# Designing a minibinder against an N-acetyltransferase domain-containing protein

The site on this N-acetyltransferase domain-containing protein posed a problem of mixed chemistry. Acidic and basic side chains lay among nonpolar ones, so a binder had to cover greasy surface while accommodating charges that are costly to remove from water.

Target sequence: MAAEIINVSTEEQLQQALDIRKDVFVLEQKVPIDLEIDDYDRLESDAHHILIKSEGQYAATGRITYYNKDSAKMQRIAVRKPFRSKGIGRVLMMALEAQARELKLQYSVLDAQVQAEAFYRKLGYETISDEPFDDAGIPHVRMKKEL

Starting 73-residue minibinder: MEELSEVDLRAVLRARFYEERQAELLAERGVTDPALYSRRFAELFSEEERRAIYREIDEAAREEAARRVRERQ

The two are predicted to dock like this:
């Protein structure tokens, strides 16, 4: 099954991305809604949002913000539960990295929950934080990849 | 796990040890619903206590990864 990669450019597409994030972060992981949604969730912002559509359904999303002048910050990476372990996460990250390259960025930076660290390492990310750090009661590591 | 590098093995072990230790500590306090683990861990352990737990887990993962790599030789 081929996955469709969508660069979000309409309000409808943006709402689909936000719906995936609400499903995963708010409903499943119990993140408060007011912490999940921010000013990058507008079409006019600096953020670039990507959607993955698979099997006729919106399956995954992620966004790029700027970590610094040379580096993307990959944020809000979410895959709906039925689409996990089917390679959709890899497709999403490849799409985000391709977009970061089109923006002429040299590096991709993200903060991974420790349970996702191995996944990002298989995609070529290296851990750059000295020790795991806390974010909302979940240990995270900062990771970086040269694009 | 012979094929994983020491660094990759440490990452896998860190995730496993964290999951096991968090569940154990929360069970001791009567929390057994996994959907509540993140929030209840933050409520029941201070940030400093959580960082100490993460450090212990990371050190354990590092030591175990090193041990397993040495035993391959």
């Amino acid at each position: 099954m081929a996955a469709e990669i969508i660069n979000v450019s309409t309000e409808e597409q943006l709402q689909q991305a936000l719906d995936i994030r609400k499903d995963v972060f708010v409903l499943e992981q119990k993140v408060p809604i007011d912490l999940e949604i921010d000013d990058y969730d507008r079409l006019e912002s600096d953020a670039h949002h990507i959607l993955i559509k698979s099997e006729g359904q919106y399956a995954a999303t992620g966004r790029i913000t700027y970590y610094n002048k040379d580096s993307a910050k990959m944020q809000r990476i979410a895959v709906r539960k039925p689409f996990r372990s089917k390679g959709i996460g890899r497709v999403l990250m490849m799409a985000l990295e391709a977009q970061a390259r089109e923006l002429k960025l040299q590096y991709s930076v993200l903060d991974a929950q420790v349970q996702a660290e191995a996944f990002y390492r298989k995609l070529g990310y290296e851990t750059i934080s000295d020790e795991p750090f806390d974010d909302a009661g979940i240990p995270h590591v900062r990771m970086k990849k040269e694009l | 796990m012979e094929e994983l590098s020491e660094v990759d093995l440490r990452a896998v072990l860190r995730a496993r040890f964290y999951e096991e230790r968090q569940a154990e500590l929360l069970a001791e306090r009567g929390v057994t619903d996994p959907a509540l683990y993140s929030r209840r861990f933050a409520e029941l352990f201070s940030e400093e206590e959580r960082r100490a737990i993460y450090r212990e887990i990371d050190e354990a993962a590092r030591e175990e990864a090193a041990r397993r790599v040495r035993e391959r030789q």

The binder's first helix faced a target helix carrying V114, E117 and R121. Its second helix lay near target I138, and its third ran past target E131, P132, F133 and D134. Each design was made from the best one so far, called the reference, and compared with it. All structures and outcomes were computed from models of the interface rather than measured.

## 1. F41M

Here F41M raised predicted binding, and the design became the reference. In the binder's second helix, both phenylalanine and methionine only grazed target G137, while binder Y18 lost its packing against target V114. A flexible side chain may have fitted more easily, but the contacts did not explain the gain.

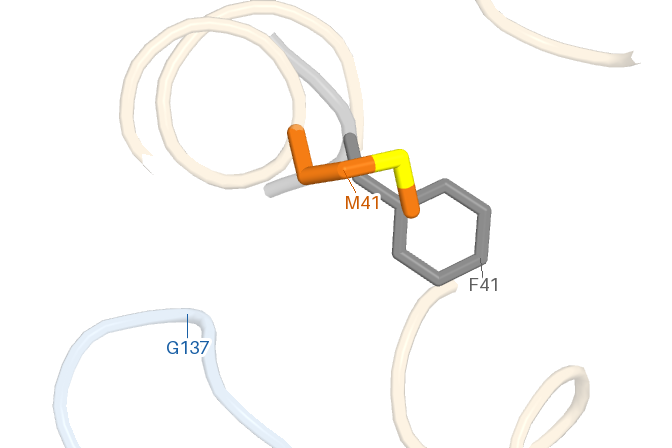
F41M beside target G137, with the old side chain in gray, the new one in orange and the target in blue. These views use one predicted model apiece and draw its polar contacts as dashes; the discussion ignores those that don't recur across predictions.

## 2. Y54E

Once the binder acquired Y54E, the complex was predicted to be far less stable. This third-helix tyrosine had rested against target P132, F133, D134 and P139 and hydrogen-bonded to D134. The variant could not be placed reliably, plausibly because glutamate removed the ring and brought a negative charge toward D134.

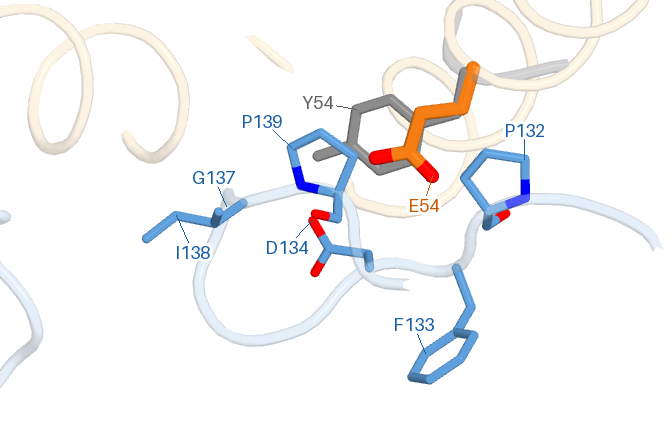
Y54E laid onto the reference pose, near target P132, F133, D134 and P139.

## 3. R14P and Y18W

The variant with R14P and Y18W, modelled with the target, seemed a far weaker binder and had no dependable pose. In the first helix, R14 had touched target V114 and formed a salt bridge with E117, while Y18 had lain against target P139. Proline removes the charge and tends to disrupt helices, although the bulkier tryptophan could also have contributed.

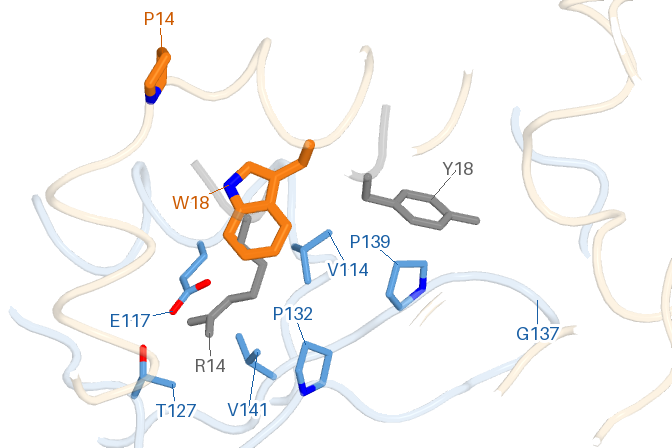
R14P and Y18W laid onto the reference pose, near target V114, E117 and P139.

## 4. R50K and E59A

Taken together, R50K and E59A appeared to favor binding in the model, and both third-helix edits were kept. Lysine preserved arginine's packing and salt bridge with target D134, while binder position 59 had no consistent contact before or after. Binder Y18 regained target V114, and binder M41 settled against target G137. Neither edit could be credited separately.

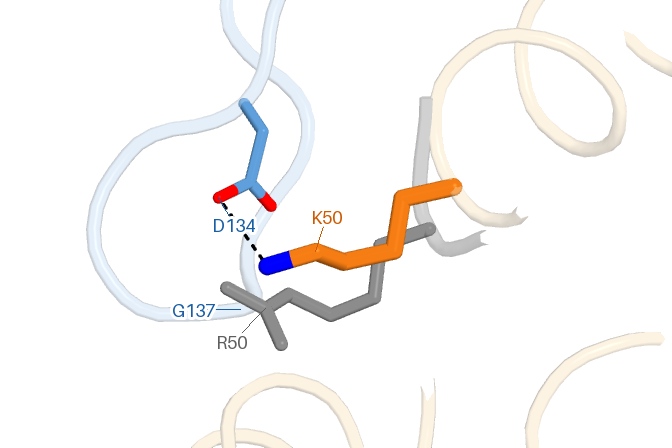
R50K beside target D134 and G137.

## 5. Y54F

Carrying Y54F, the binder was expected to bind the target far less readily. Phenylalanine still lay against target F133, D134 and P139, but the hydrogen bond to D134 and the contact with P132 were gone. Since only a hydroxyl had been removed, that group probably both anchored and positioned the ring.

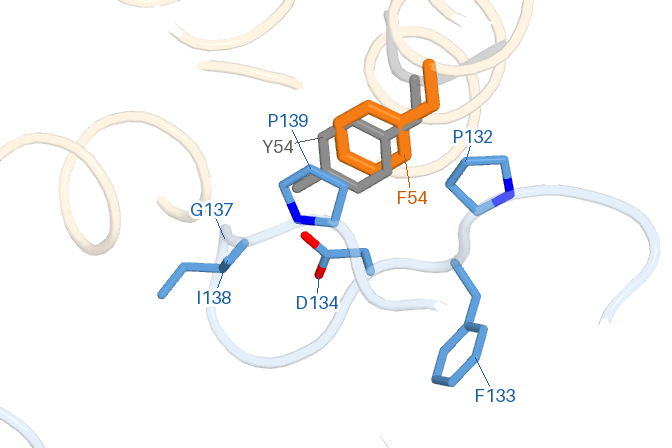
Y54F among target P132, F133, D134 and P139.

## 6. R55M

Here R55M lowered predicted binding. Methionine reached target E131 from the third helix but could not reproduce arginine's salt bridge. Simple contact with this acidic residue was apparently a poor substitute for charge pairing.

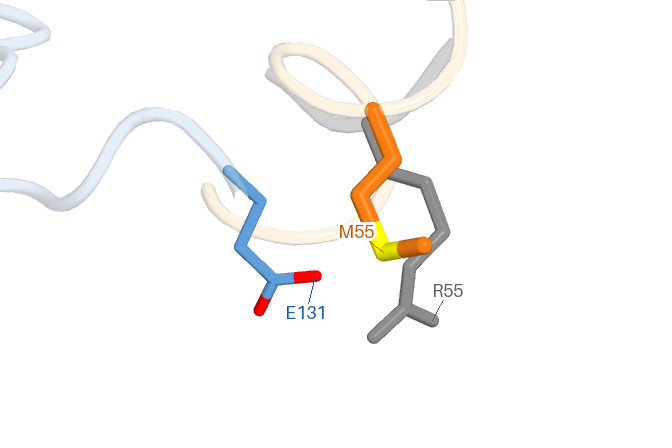
R55M beside target E131.

## 7. A11T and R55K

With A11T and R55K in the binder, the modelled complex was less stable. In the first helix, threonine extended alanine's contact with target E117 to A118 and R121. However, the shorter lysine lost the salt bridge to target E131, binder V7 lost its packing with target R121, and binder R14 and Y18 both left target V114. These losses may have outweighed the added contact.

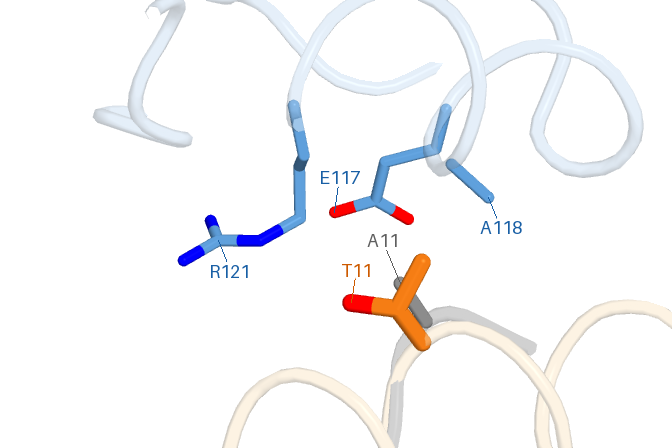
A11T beside target E117, A118 and R121.

## 8. R14A, L36E and D58F

The variant combining R14A, L36E and D58F was predicted to be a far weaker binder, and its placement was uncertain. Alanine could not keep R14's salt bridge to target E117. In the second helix L36 had only brushed target K30, while in the third D58 had rested against target P132. The missing arginine was a plausible cause, as was the new bulk at position 58.

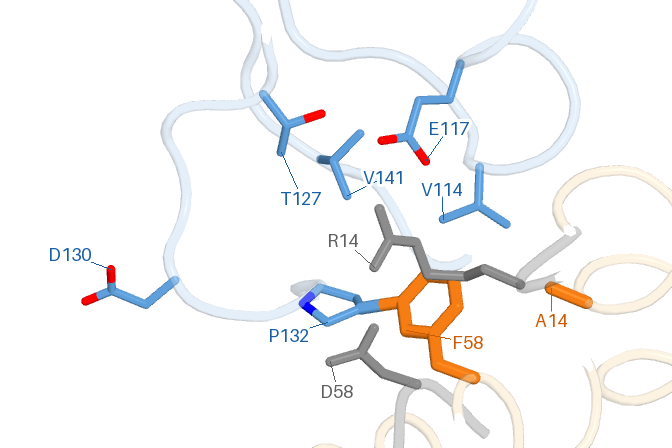
D58F and R14A near target V114, E117 and P132.

## 9. A11Q and A35R

As a pair, A11Q and A35R appeared to disfavor binding strongly in the prediction, which gave no trustworthy arrangement. Binder A11 had sat against target E117, and A35 in the second helix had lightly touched target E28 and K30. Either longer side chain might have crowded the interface.

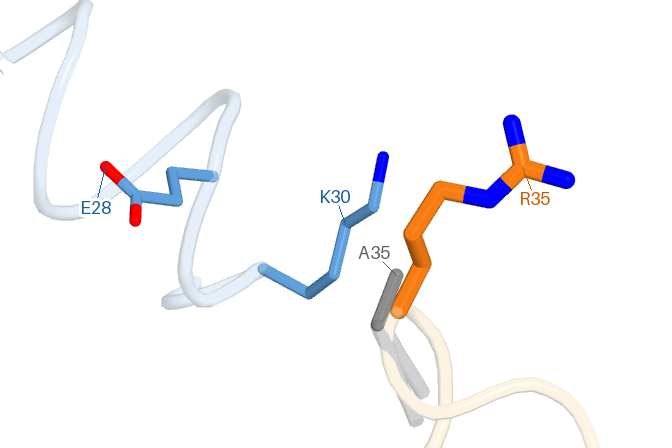
A35R laid onto the reference pose, near target E28 and K30.

## 10. R14S and D58Q

Given R14S and D58Q, the binder was expected to engage the target far less readily, and no clear binding mode emerged. Serine could not replace the salt bridge to target E117, and glutamine altered the side chain facing target P132. This again suggested a need for binder R14, though it was never edited alone.

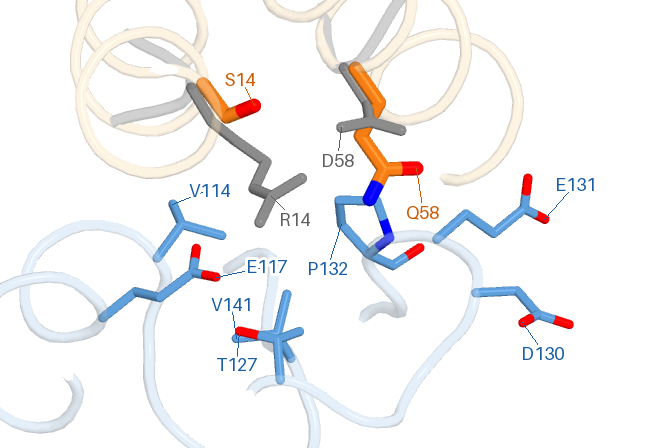
R14S and D58Q laid onto the reference pose, near target V114, E117 and P132.

## 11. E47H and R55L

Here E47H and R55L sharply lowered predicted binding and left the pose unresolved. In the third helix, E47 had held a negative charge close to target D134, so replacing it could have eased repulsion. Any such benefit was perhaps overwhelmed by leucine's inability to form a salt bridge with target E131.

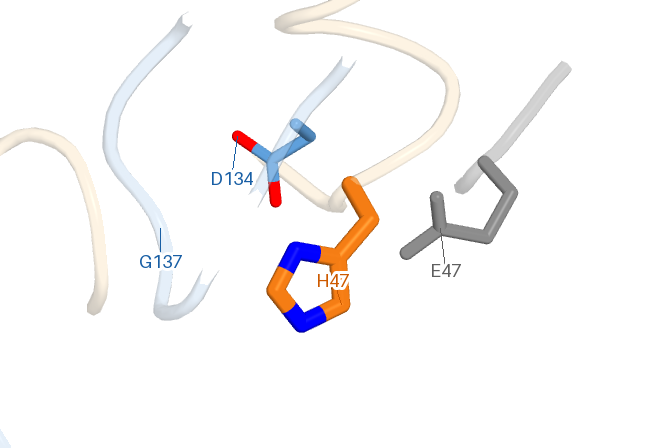
E47H beside target D134 and G137.

## 12. D8F and M41V

After the binder acquired D8F and M41V, the complex was computed to be far less stable, with no reliable geometry. Phenylalanine removed the first-helix acid that had paired with target R121. Valine, shorter and less suited to helices, replaced the methionine lying against target G137. Either change could have been responsible.

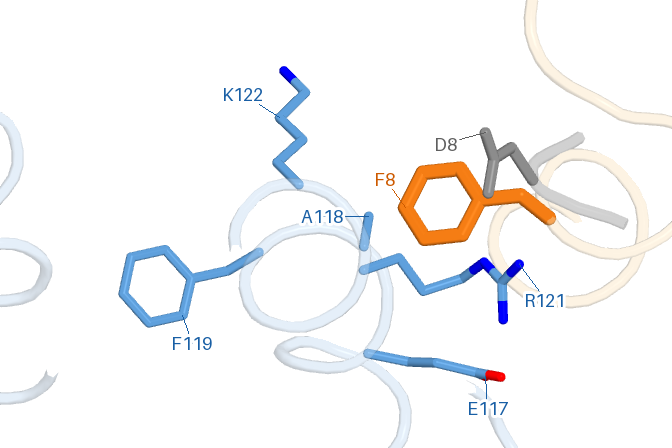
D8F laid onto the reference pose, near target A118, R121 and K122.

## 13. D8E and M41F

Modelled in the complex, the variant with D8E and M41F seemed a far weaker binder. Glutamate touched target R121 but lost the salt bridge despite keeping the charge, which suggested that side-chain length mattered. Phenylalanine still met target G137, but it reversed the favorable edit of design 1 and may have shared the blame.

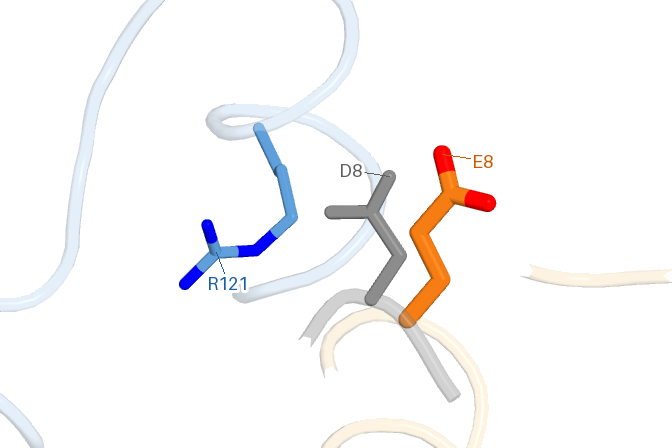
D8E beside target R121.

## 14. V7W and A15V

Taken together, V7W and A15V appeared to disfavor modelled binding heavily, and the binder's position could not be established. In the first helix, V7 had leaned on target R121 and A15 on target Q115. Enlarging both may have kept the binder and target helices from meeting closely.

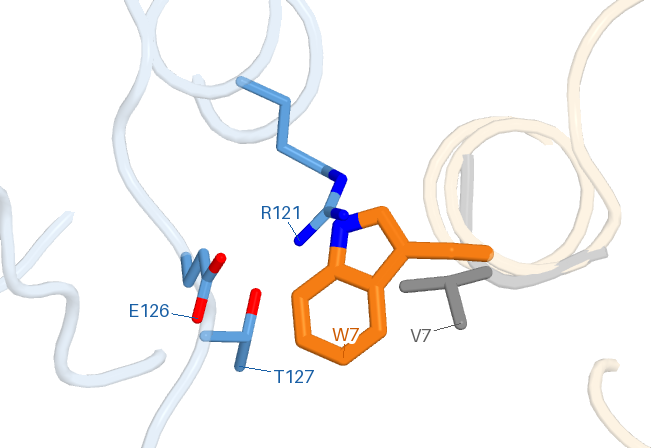
V7W laid onto the reference pose, near target R121, E126 and T127.

## 15. A11V and D58S

Bearing A11V and D58S, the binder was predicted to bind more readily, and it became the reference. Valine reached target A118 and R121 as well as E117, like the earlier threonine but with a wholly nonpolar side chain. Serine only skimmed target E131 and P132, perhaps making room for binder R14, which exchanged target V114 for P132. Binder Y18 lost its contact with target V114 and its hydrogen bond to the G137 backbone. The gain could not be assigned to one edit.

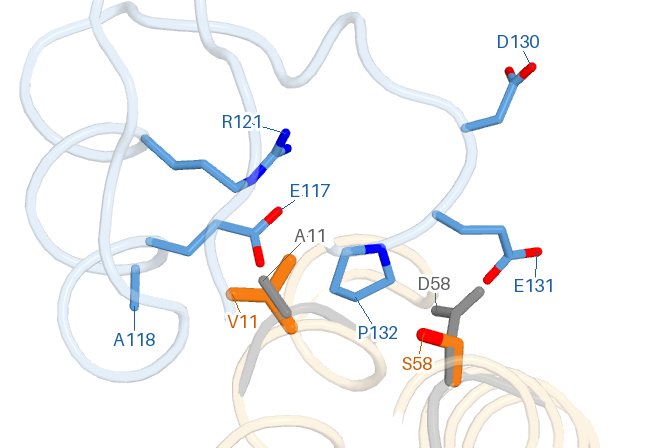
A11V and D58S near target E117, A118, R121, E131 and P132.

## 16. M41F and E47P

Here M41F and E47P lowered computed binding. Phenylalanine kept the contact with target G137, proline removed the like charge near target D134, and binder Y18 recovered both interactions lost in design 15. The contacts thus did not explain the decline. Proline may have disturbed the third helix, or the return to phenylalanine may have been costly.

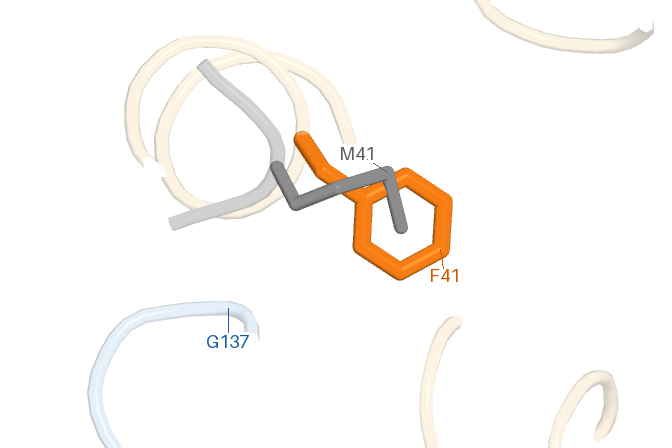
M41F beside target G137.

## 17. V7D, T32S and L36E

When the binder acquired V7D, T32S and L36E, the predicted complex was more stable, and all three edits were kept. Aspartate made only glancing contact with target R121, where valine had packed, and binder loop position 32 remained without a consistent partner. Binder E36 now brushed target K30, and binder R39 came to lie against that lysine. Placing acids near two basic target residues may have helped, although neither formed a salt bridge.

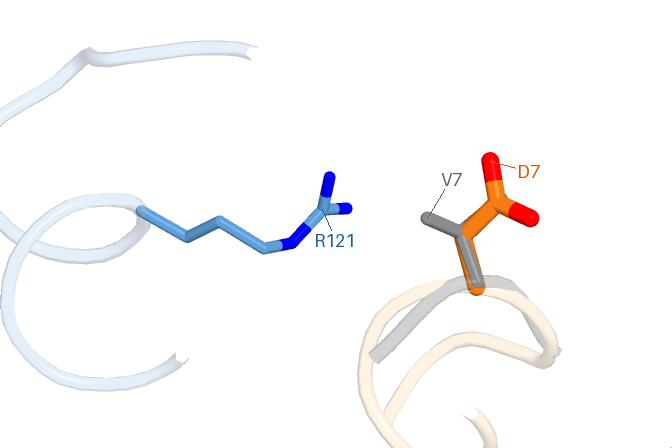
V7D beside target R121.

## The final design and what the target wanted

Design 17 was the best overall and was predicted to bind far better than the start. It carried V7D, A11V, T32S, L36E, F41M, R50K, D58S and E59A.

Final sequence: MEELSEDDLRVVLRARFYEERQAELLAERGVSDPAEYSRRMAELFSEEEKRAIYREISAAAREEAARRVRERQ

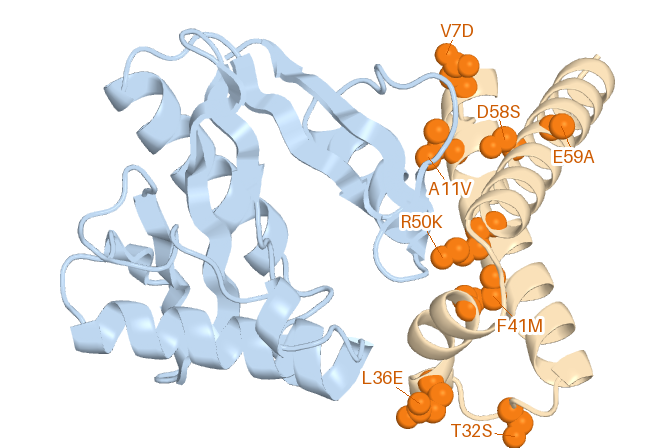
The final complex, with the target in pale blue, the binder in pale orange and side chains that differ from the start as orange spheres.

The predictions favored a tyrosine at binder position 54, with its ring against target P132, F133 and P139 and a hydrogen bond to D134. Around it they favored well-matched salt bridges: binder D8 with target R121, binder R14 with target E117, binder K50 (or arginine) with target D134, and binder R55 with target E131. Single edits supported Y54, R55 and a methionine at binder position 41, facing target G137. Support for the rest came from combined edits, as it did for a compact valine at binder position 11, a small serine at 58 and acids at 7 and 36.

The predictions argued against removing the Y54 hydroxyl or breaking those salt bridges, and designs containing even the charge-preserving D8E or R55K lost a bridge and fared worse. More tentatively, they also disfavored new prolines in the helices and large side chains at binder positions 7, 11 and 35.